This target is a carbonic anhydrase from a Candidatus Nealsonbacteria bacterium, a member of the enzyme family that interconverts carbon dioxide and bicarbonate. The binder is a 74-residue minibinder that docks mainly through its first helix. Every structure and every effect on binding described here is computed, taken from a structure prediction model's judgment of the interface, and none is measured.

Target sequence: MEHHCKAFILHCMDFRLGKPIKELLERQGALGDCDIVSVAGGVKSLLSPKSSSDRAFILSQIDISVNLHRISEIILSNHTDCGAYGGSSKFDSFKKECEFHASEMKKAKEIILSKYPQLKVKMILGKIFPSGQVQFEEIG

Starting binder sequence: GKRKLTLTAKAKGKTMEVEITINVEAEEGISDKAAKKLLLRRAEEHLARNGLEDDFDDKTKAKVVERFLKQLRQ

The site poses a mixed problem. Two target aromatics, F94 and F129, offer greasy surface beside P130, but charges surround them: K95 and K127 are positive, while D92, E97 and E137 are negative. A binder must cover the rings and still answer the charges. In the starting design, binder R41 pairs with target E97 and hydrogen-bonds to S88, E44 hydrogen-bonds to the backbone of F94 and K95, E45 lies against F94, F129 and P130, and E53 pairs with K127 while sitting uncomfortably near E137.

## E45->V and D58->E

With E45->V and D58->E, this binder is predicted to grip the target much worse, so the starting design remains the incumbent. E45, on helix 1, rests against target F94, F129 and P130; D58, on helix 2, only grazes K95. The model cannot place the new complex with confidence, so the replacement contacts are unreadable. Valine is shorter than glutamate and uncharged, which may matter at 45, but the pairing leaves the blame unassigned.

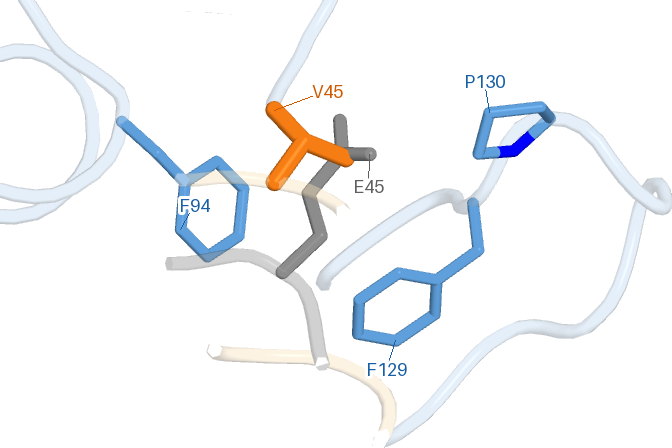
Close-up of E45->V, with the old side chain gray, the new one orange, and target residues F94, F129 and P130 blue. The close-ups each come from a single predicted structure, whose polar contacts are dashed; a bond that most other predictions lack is treated as absent in the text.

## A43->L and A48->S

For binding to the target, A43->L and A48->S together are predicted to be beneficial, and this design becomes the incumbent. Both positions are on helix 1. Residue 43 has no steady target contact before or after. At 48, alanine lies against target F94; serine keeps that contact and adds a hydrogen bond to K127. The likely reason is that a small polar side chain can satisfy the lysine without crowding the ring, though leucine's share is untested.

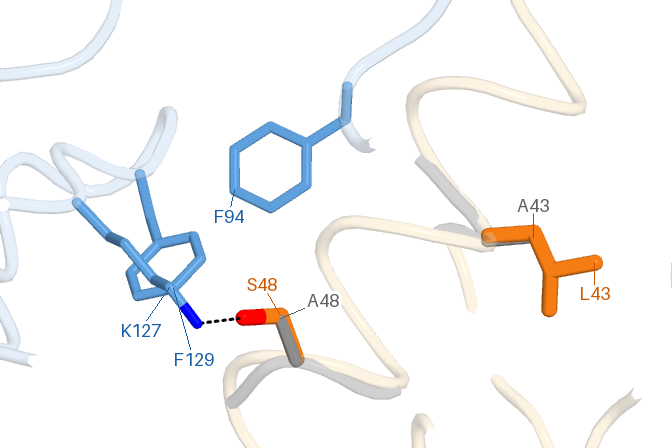
Close-up of A48->S and A43->L near target residues F94, K127 and F129.

## R41->W and E45->L

What R41->W and E45->L produce, where the target is concerned, is much weaker predicted binding; the incumbent stays. R41 holds target S88 by a hydrogen bond, covers F94 and forms a salt bridge with E97. E45 touches F94, F129 and P130. With both replaced, the model finds no pose it trusts. Tryptophan can cover a ring but has no positive charge for E97, a plausible part of the loss. The two mutations cannot be separated here.

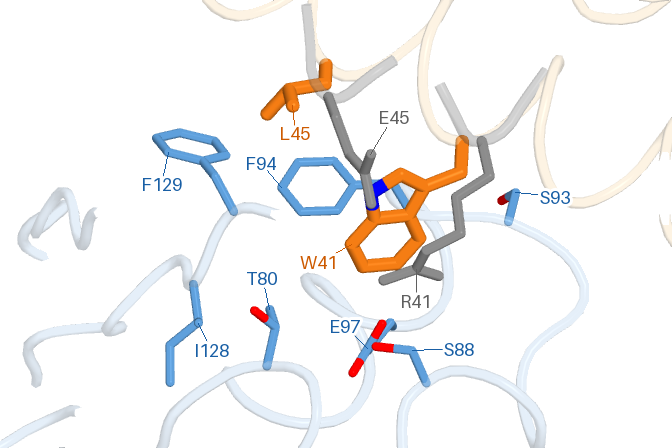
Close-up of R41->W and E45->L, with target residues T80, S88, S93, F94, E97, I128 and F129 drawn.

## S48->A and E53->Q

S48->A and E53->Q together appear detrimental to binding in the model, by a plain margin, and the incumbent is kept. Alanine at 48 loses the hydrogen bond to target K127 and shifts its packing from F94 to F129. At 53, in the loop after helix 1, neutral glutamine gives up the salt bridge with K127, keeping only a marginal contact, although it also removes the like charge near E137. The shared theme is probably a lost polar hold on K127, with the cost of each mutation unknown.

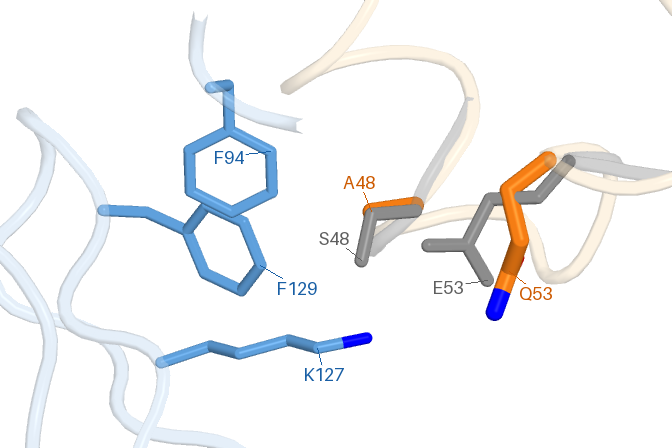
Close-up of S48->A and E53->Q around target residues F94, K127 and F129.

## R49->F and D58->E

With R49->F and D58->E, this binder is predicted to grip the target better, and it becomes the new incumbent. R49, near the end of helix 1, packs against target F129 and Q133, and its backbone hydrogen-bonds to Q135. Phenylalanine keeps all of that and adds packing on Q135. On helix 2, the longer glutamate at 58 turns a glancing contact with K95 into a salt bridge. An aromatic facing F129 is a sensible match, but either mutation could supply the gain. D58->E was also present in the failed design with E45->V, so it did not rescue that one.

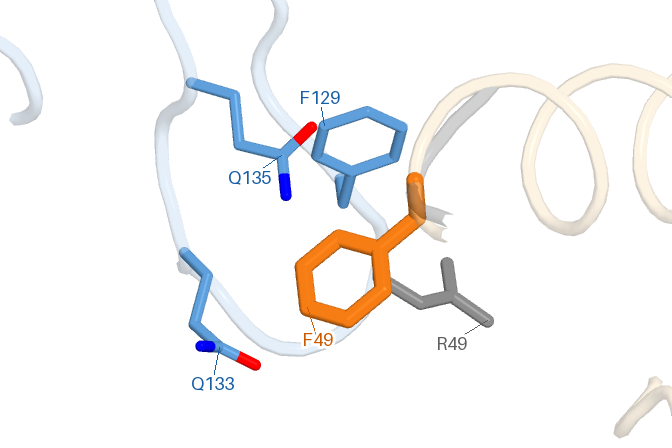
Close-up of R49->F beside target residues F129, Q133 and Q135.

## R41->D

For binding to the target, R41->D is predicted to be very harmful, and the incumbent stands. This mutation is made alone, so the result belongs to position 41. Arginine there bonds to target S88, packs on F94 and pairs with E97. Aspartate is shorter and negative, and the model no longer settles on a confident pose. The simplest inference is charge: an acid facing E97 replaces attraction with repulsion.

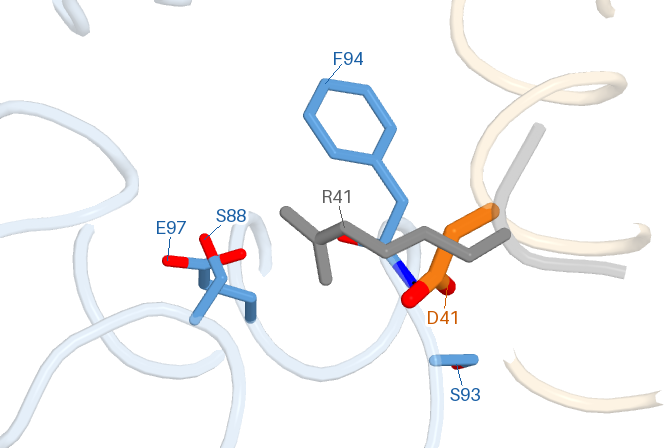
Close-up of R41->D with target residues S88, S93, F94 and E97.

## E45->L

What E45->L produces, where the target is concerned, is much weaker predicted binding, so the incumbent is unchanged. Again the mutation is alone. Leucine touches the same three target residues as glutamate did: F94, F129 and P130. Elsewhere, R41 loses its packing on F94, and binder K61 is no longer close to the like-charged K95. The direct contacts therefore do not explain so large a drop. The disturbed R41 may contribute, and the lesson is that greasy surface on the target does not guarantee that a greasy side chain will suit it.

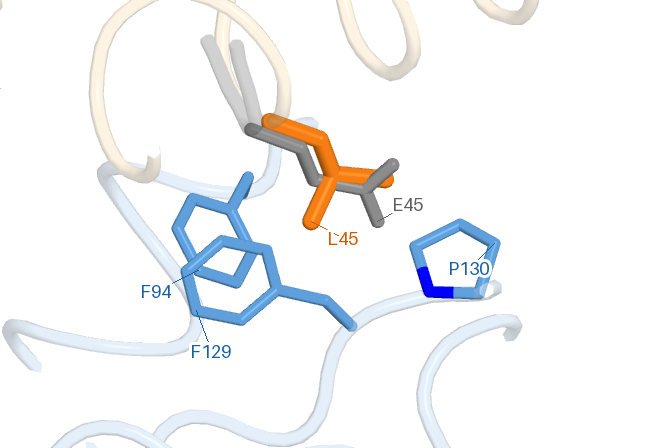
Close-up of E45->L against target residues F94, F129 and P130.

## R42->Q and E44->K

R42->Q and E44->K together appear strongly detrimental to binding in the model, and the incumbent remains. R42 makes only slight contact with target P130. E44 does more, hydrogen-bonding to the backbone of F94 and K95 and packing on both residues. No trustworthy pose emerges for the pair. Lysine at 44 would put a positive charge beside K95, a likely source of trouble, but the contribution of R42->Q is not isolated.

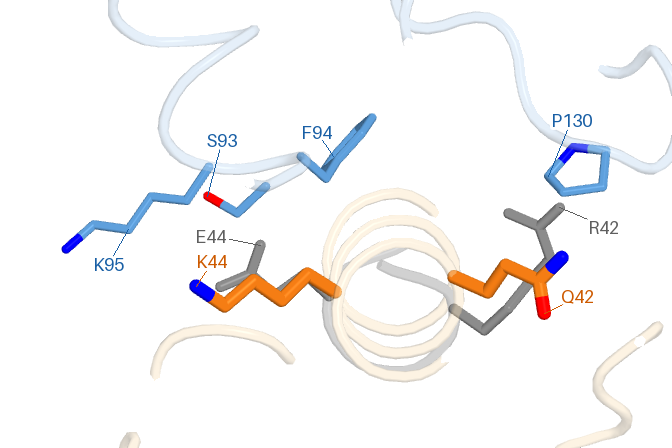
Close-up of E44->K and R42->Q, laid onto the earlier design's pose, with target residues S93, F94, K95 and P130.

## L40->V and E58->D

With L40->V and E58->D, this binder is predicted to grip the target about the same, and the incumbent is retained. Residue 40, on helix 1, makes a marginal contact with target S93 as either leucine or valine. The shorter aspartate at 58 gives up the salt bridge with K95, and E44 loses its packing on that same lysine. The K95 salt bridge is perhaps worth little on its own, unless L40->V hides a cost.

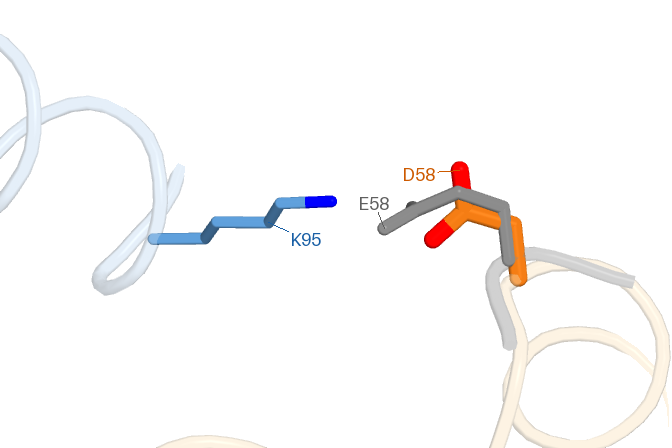
Close-up of E58->D near target residue K95.

## N23->D

For binding to the target, N23->D is predicted to be beneficial, and the design carrying it becomes the incumbent. Residue 23 lies on the binder's second strand and has no steady target contact as asparagine or as aspartate. The mutation is alone, so the gain is its own, but the contacts give no reason for it. The change adds a negative charge away from the interface; whether that acts through the binder's fold or at long range is open.

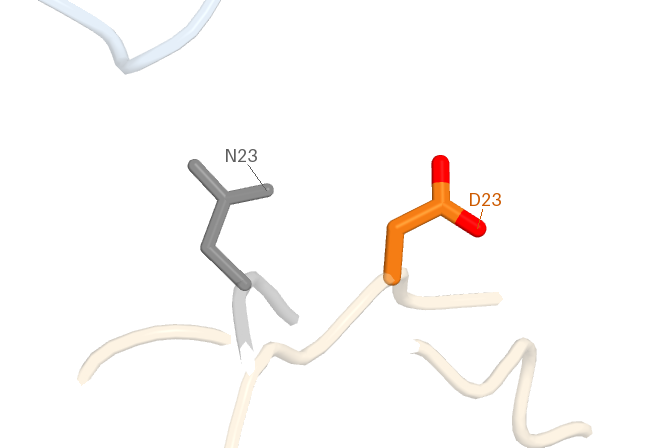
Close-up of N23->D, with the old binder laid onto the new pose and no target residue close enough to be drawn.

## K37->R

What K37->R produces, where the target is concerned, is weaker predicted binding, by a plain margin, and the incumbent stays. K37, at the start of the helix 1 contact surface, hydrogen-bonds to the backbone of target S89 and packs on D92. Arginine keeps the S89 bond, adds one to the backbone of F91 and forms a salt bridge with D92. On contacts alone this should look like an improvement, so they do not explain the result. Adding polar contacts is not the same as adding predicted affinity.

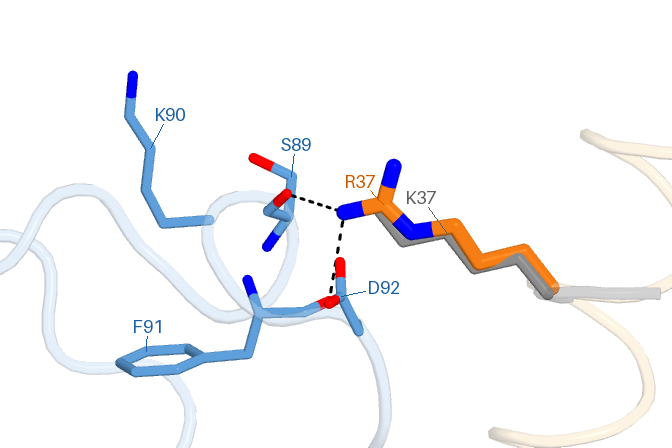
Close-up of K37->R with target residues S89, K90, F91 and D92.

## E44->M and E53->K

E44->M and E53->K together appear strongly detrimental to binding in the model; the incumbent is kept. E44 supplies the side-chain hydrogen bonds to the backbone of target F94 and K95, while E53 pairs with K127 and tolerates nearby E137. The model offers no dependable pose for the replacement. Both mutations remove a negative charge close to a target lysine, which is a reasonable explanation, but their separate costs remain unknown.

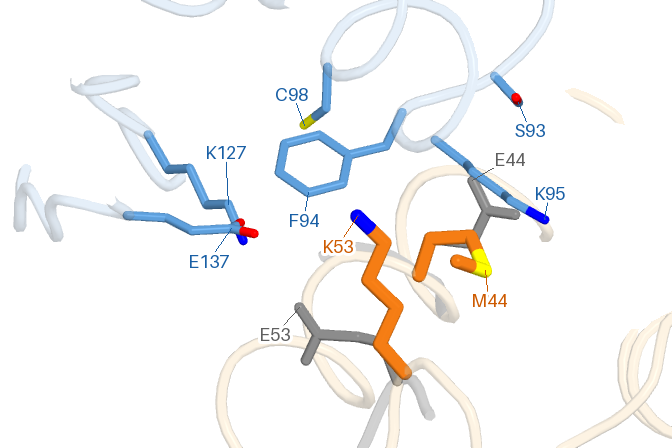
Close-up of E44->M and E53->K, laid onto the earlier design's pose, with target residues S93, F94, K95, C98, K127 and E137.

## E44->D and E45->D

With E44->D and E45->D, this binder is predicted to grip the target much worse, and the incumbent stands. The charge is unchanged at both positions; only the side chains are shorter. Glutamate at 44 reaches the backbone of target F94 and K95, and glutamate at 45 covers F94, F129 and P130. With aspartates, confidence in the pose is lost. Length seems to matter at one or both sites, since charge alone does not preserve the interface.

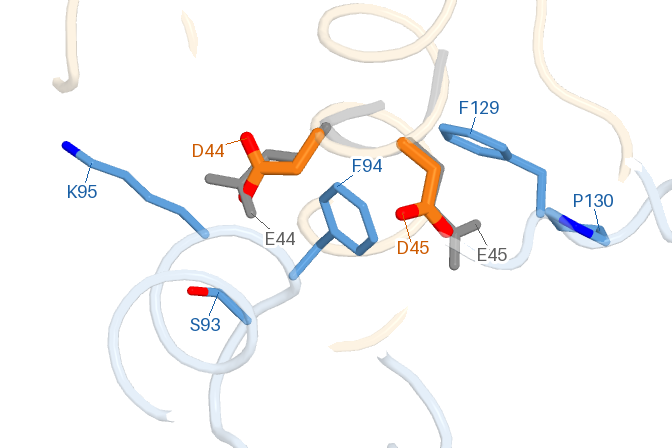
Close-up of E45->D and E44->D, laid onto the earlier design's pose, with target residues S93, F94, K95, F129 and P130.

## R41->D and S48->L

For binding to the target, R41->D with S48->L is predicted to be very harmful, and the incumbent remains. R41 still anchors target S88, F94 and E97, and S48 now packs on F94 and F129 while hydrogen-bonding to K127. The new pose is too uncertain to read. R41->D was already very damaging alone, so the charge clash with E97 may suffice as an explanation. Leucine cannot replace serine's side-chain hydrogen bond, but its own effect is hidden here.

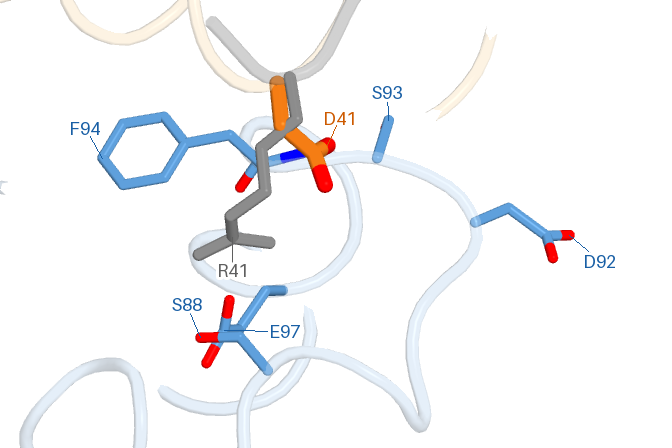
Close-up of R41->D, laid onto the earlier design's pose, with target residues S88, D92, S93, F94 and E97.

## S48->A and F49->E

What S48->A and F49->E produce, where the target is concerned, is much weaker predicted binding; the incumbent is unchanged. Alanine still packs on target F94 and F129 but loses the K127 hydrogen bond. Glutamate at 49 keeps its packing on F129 and the backbone bond to Q135, gains a hydrogen bond to S131, and loses packing on Q133 and Q135. Elsewhere K37 gains a salt bridge with D92, while E45 comes away from F129. A charged side chain is probably a poorer partner for F129 than an aromatic one, though the mutations are not separated.

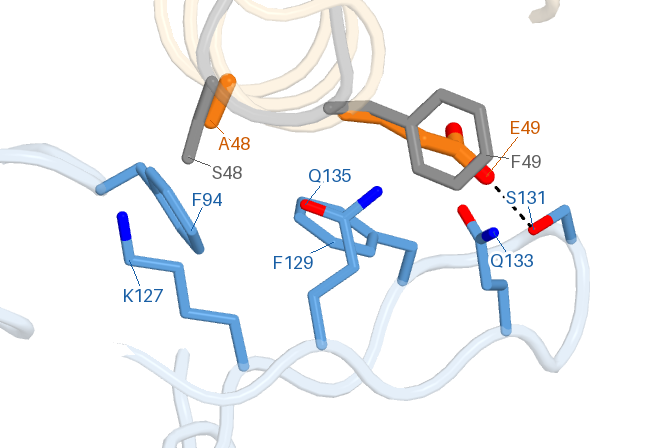
Close-up of F49->E and S48->A with target residues F94, K127, F129, S131, Q133 and Q135.

## F49->M and E58->Q

F49->M and E58->Q together appear strongly detrimental to binding in the model, and the incumbent stays. Methionine still packs on target F129 and keeps the backbone bond to Q135, but no longer packs on Q133 or Q135. Glutamine at 58 loses the charge that pairs with K95. Because E58->D also lost that salt bridge in a design predicted to bind about equally, suspicion leans toward the missing aromatic at 49, without proof.

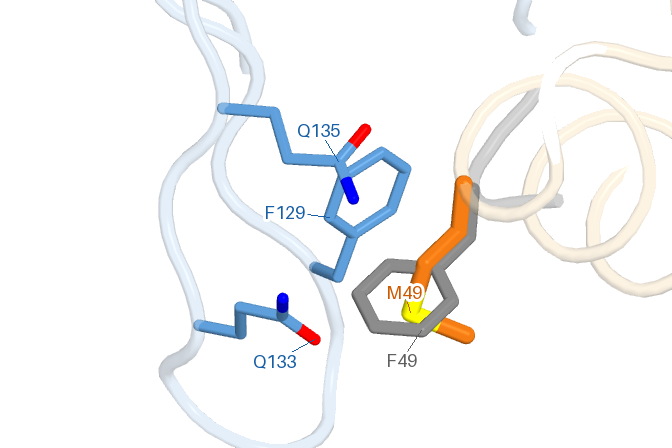
Close-up of F49->M against target residues F129, Q133 and Q135.

## F49->L and E53->K

With F49->L and E53->K, this binder is predicted to grip the target much worse, and the incumbent is retained. Leucine reproduces every listed contact of phenylalanine: packing on target F129, Q133 and Q135, plus the backbone bond to Q135. Lysine at 53 reverses the local charges, now pairing with E137 but facing K127 with like charge. That repulsion may outweigh the new attraction, although the loss of the aromatic ring could also contribute.

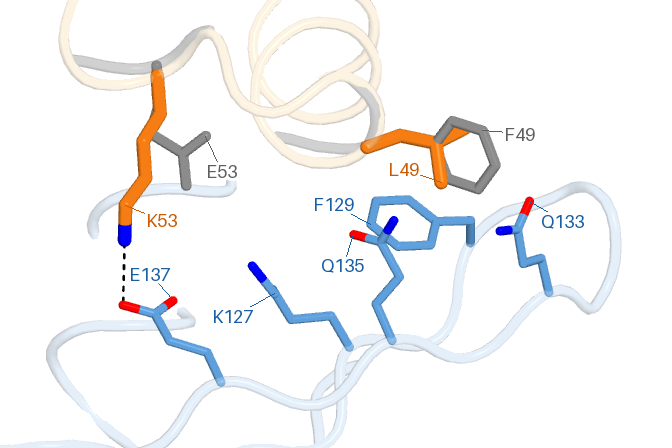
Close-up of F49->L and E53->K with target residues K127, F129, Q133, Q135 and E137.

## What this target wants from a binder

The best design overall is the one that introduced N23->D. It carries A43->L, A48->S, R49->F, D58->E and N23->D, and is predicted to bind far better than the starting design.

Final binder sequence: GKRKLTLTAKAKGKTMEVEITIDVEAEEGISDKAAKKLLLRRLEEHLSFNGLEDDFDEKTKAKVVERFLKQLRQ

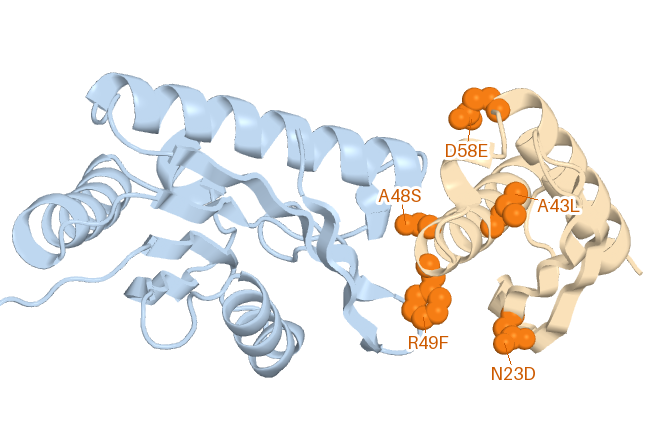
The whole final complex, with the target pale blue, the binder pale orange, and the side chains that differ from the start shown as orange spheres.

The predictions favor a helix that covers F94 and F129 while keeping its charged residues in place. Position 41 wants arginine, for S88, F94 and E97; aspartate alone is very damaging, and tryptophan fails in company. Position 45 wants glutamate: leucine alone is strongly disfavored despite matching its contacts, and valine and aspartate fail in combinations. Position 44 also favors glutamate, with its reach to the backbone of F94 and K95, although lysine, methionine and aspartate were each tried only alongside another mutation.

Near K127, the predictions favor serine at 48 and glutamate at 53, with the caveat that no alternative at either was tested alone in these designs. Position 49 favors phenylalanine against F129; arginine is workable, while glutamate, methionine and leucine appear only in failing pairs. Position 37 favors lysine over arginine, for reasons the contacts do not show. At 58 an acid suits K95, but its exact length seems to matter little.

What to avoid is reversing the charge at 41, trading E45 for a greasy side chain, or judging a mutation by its contact list alone. N23->D is the reminder that a residue away from the interface can also shift the prediction.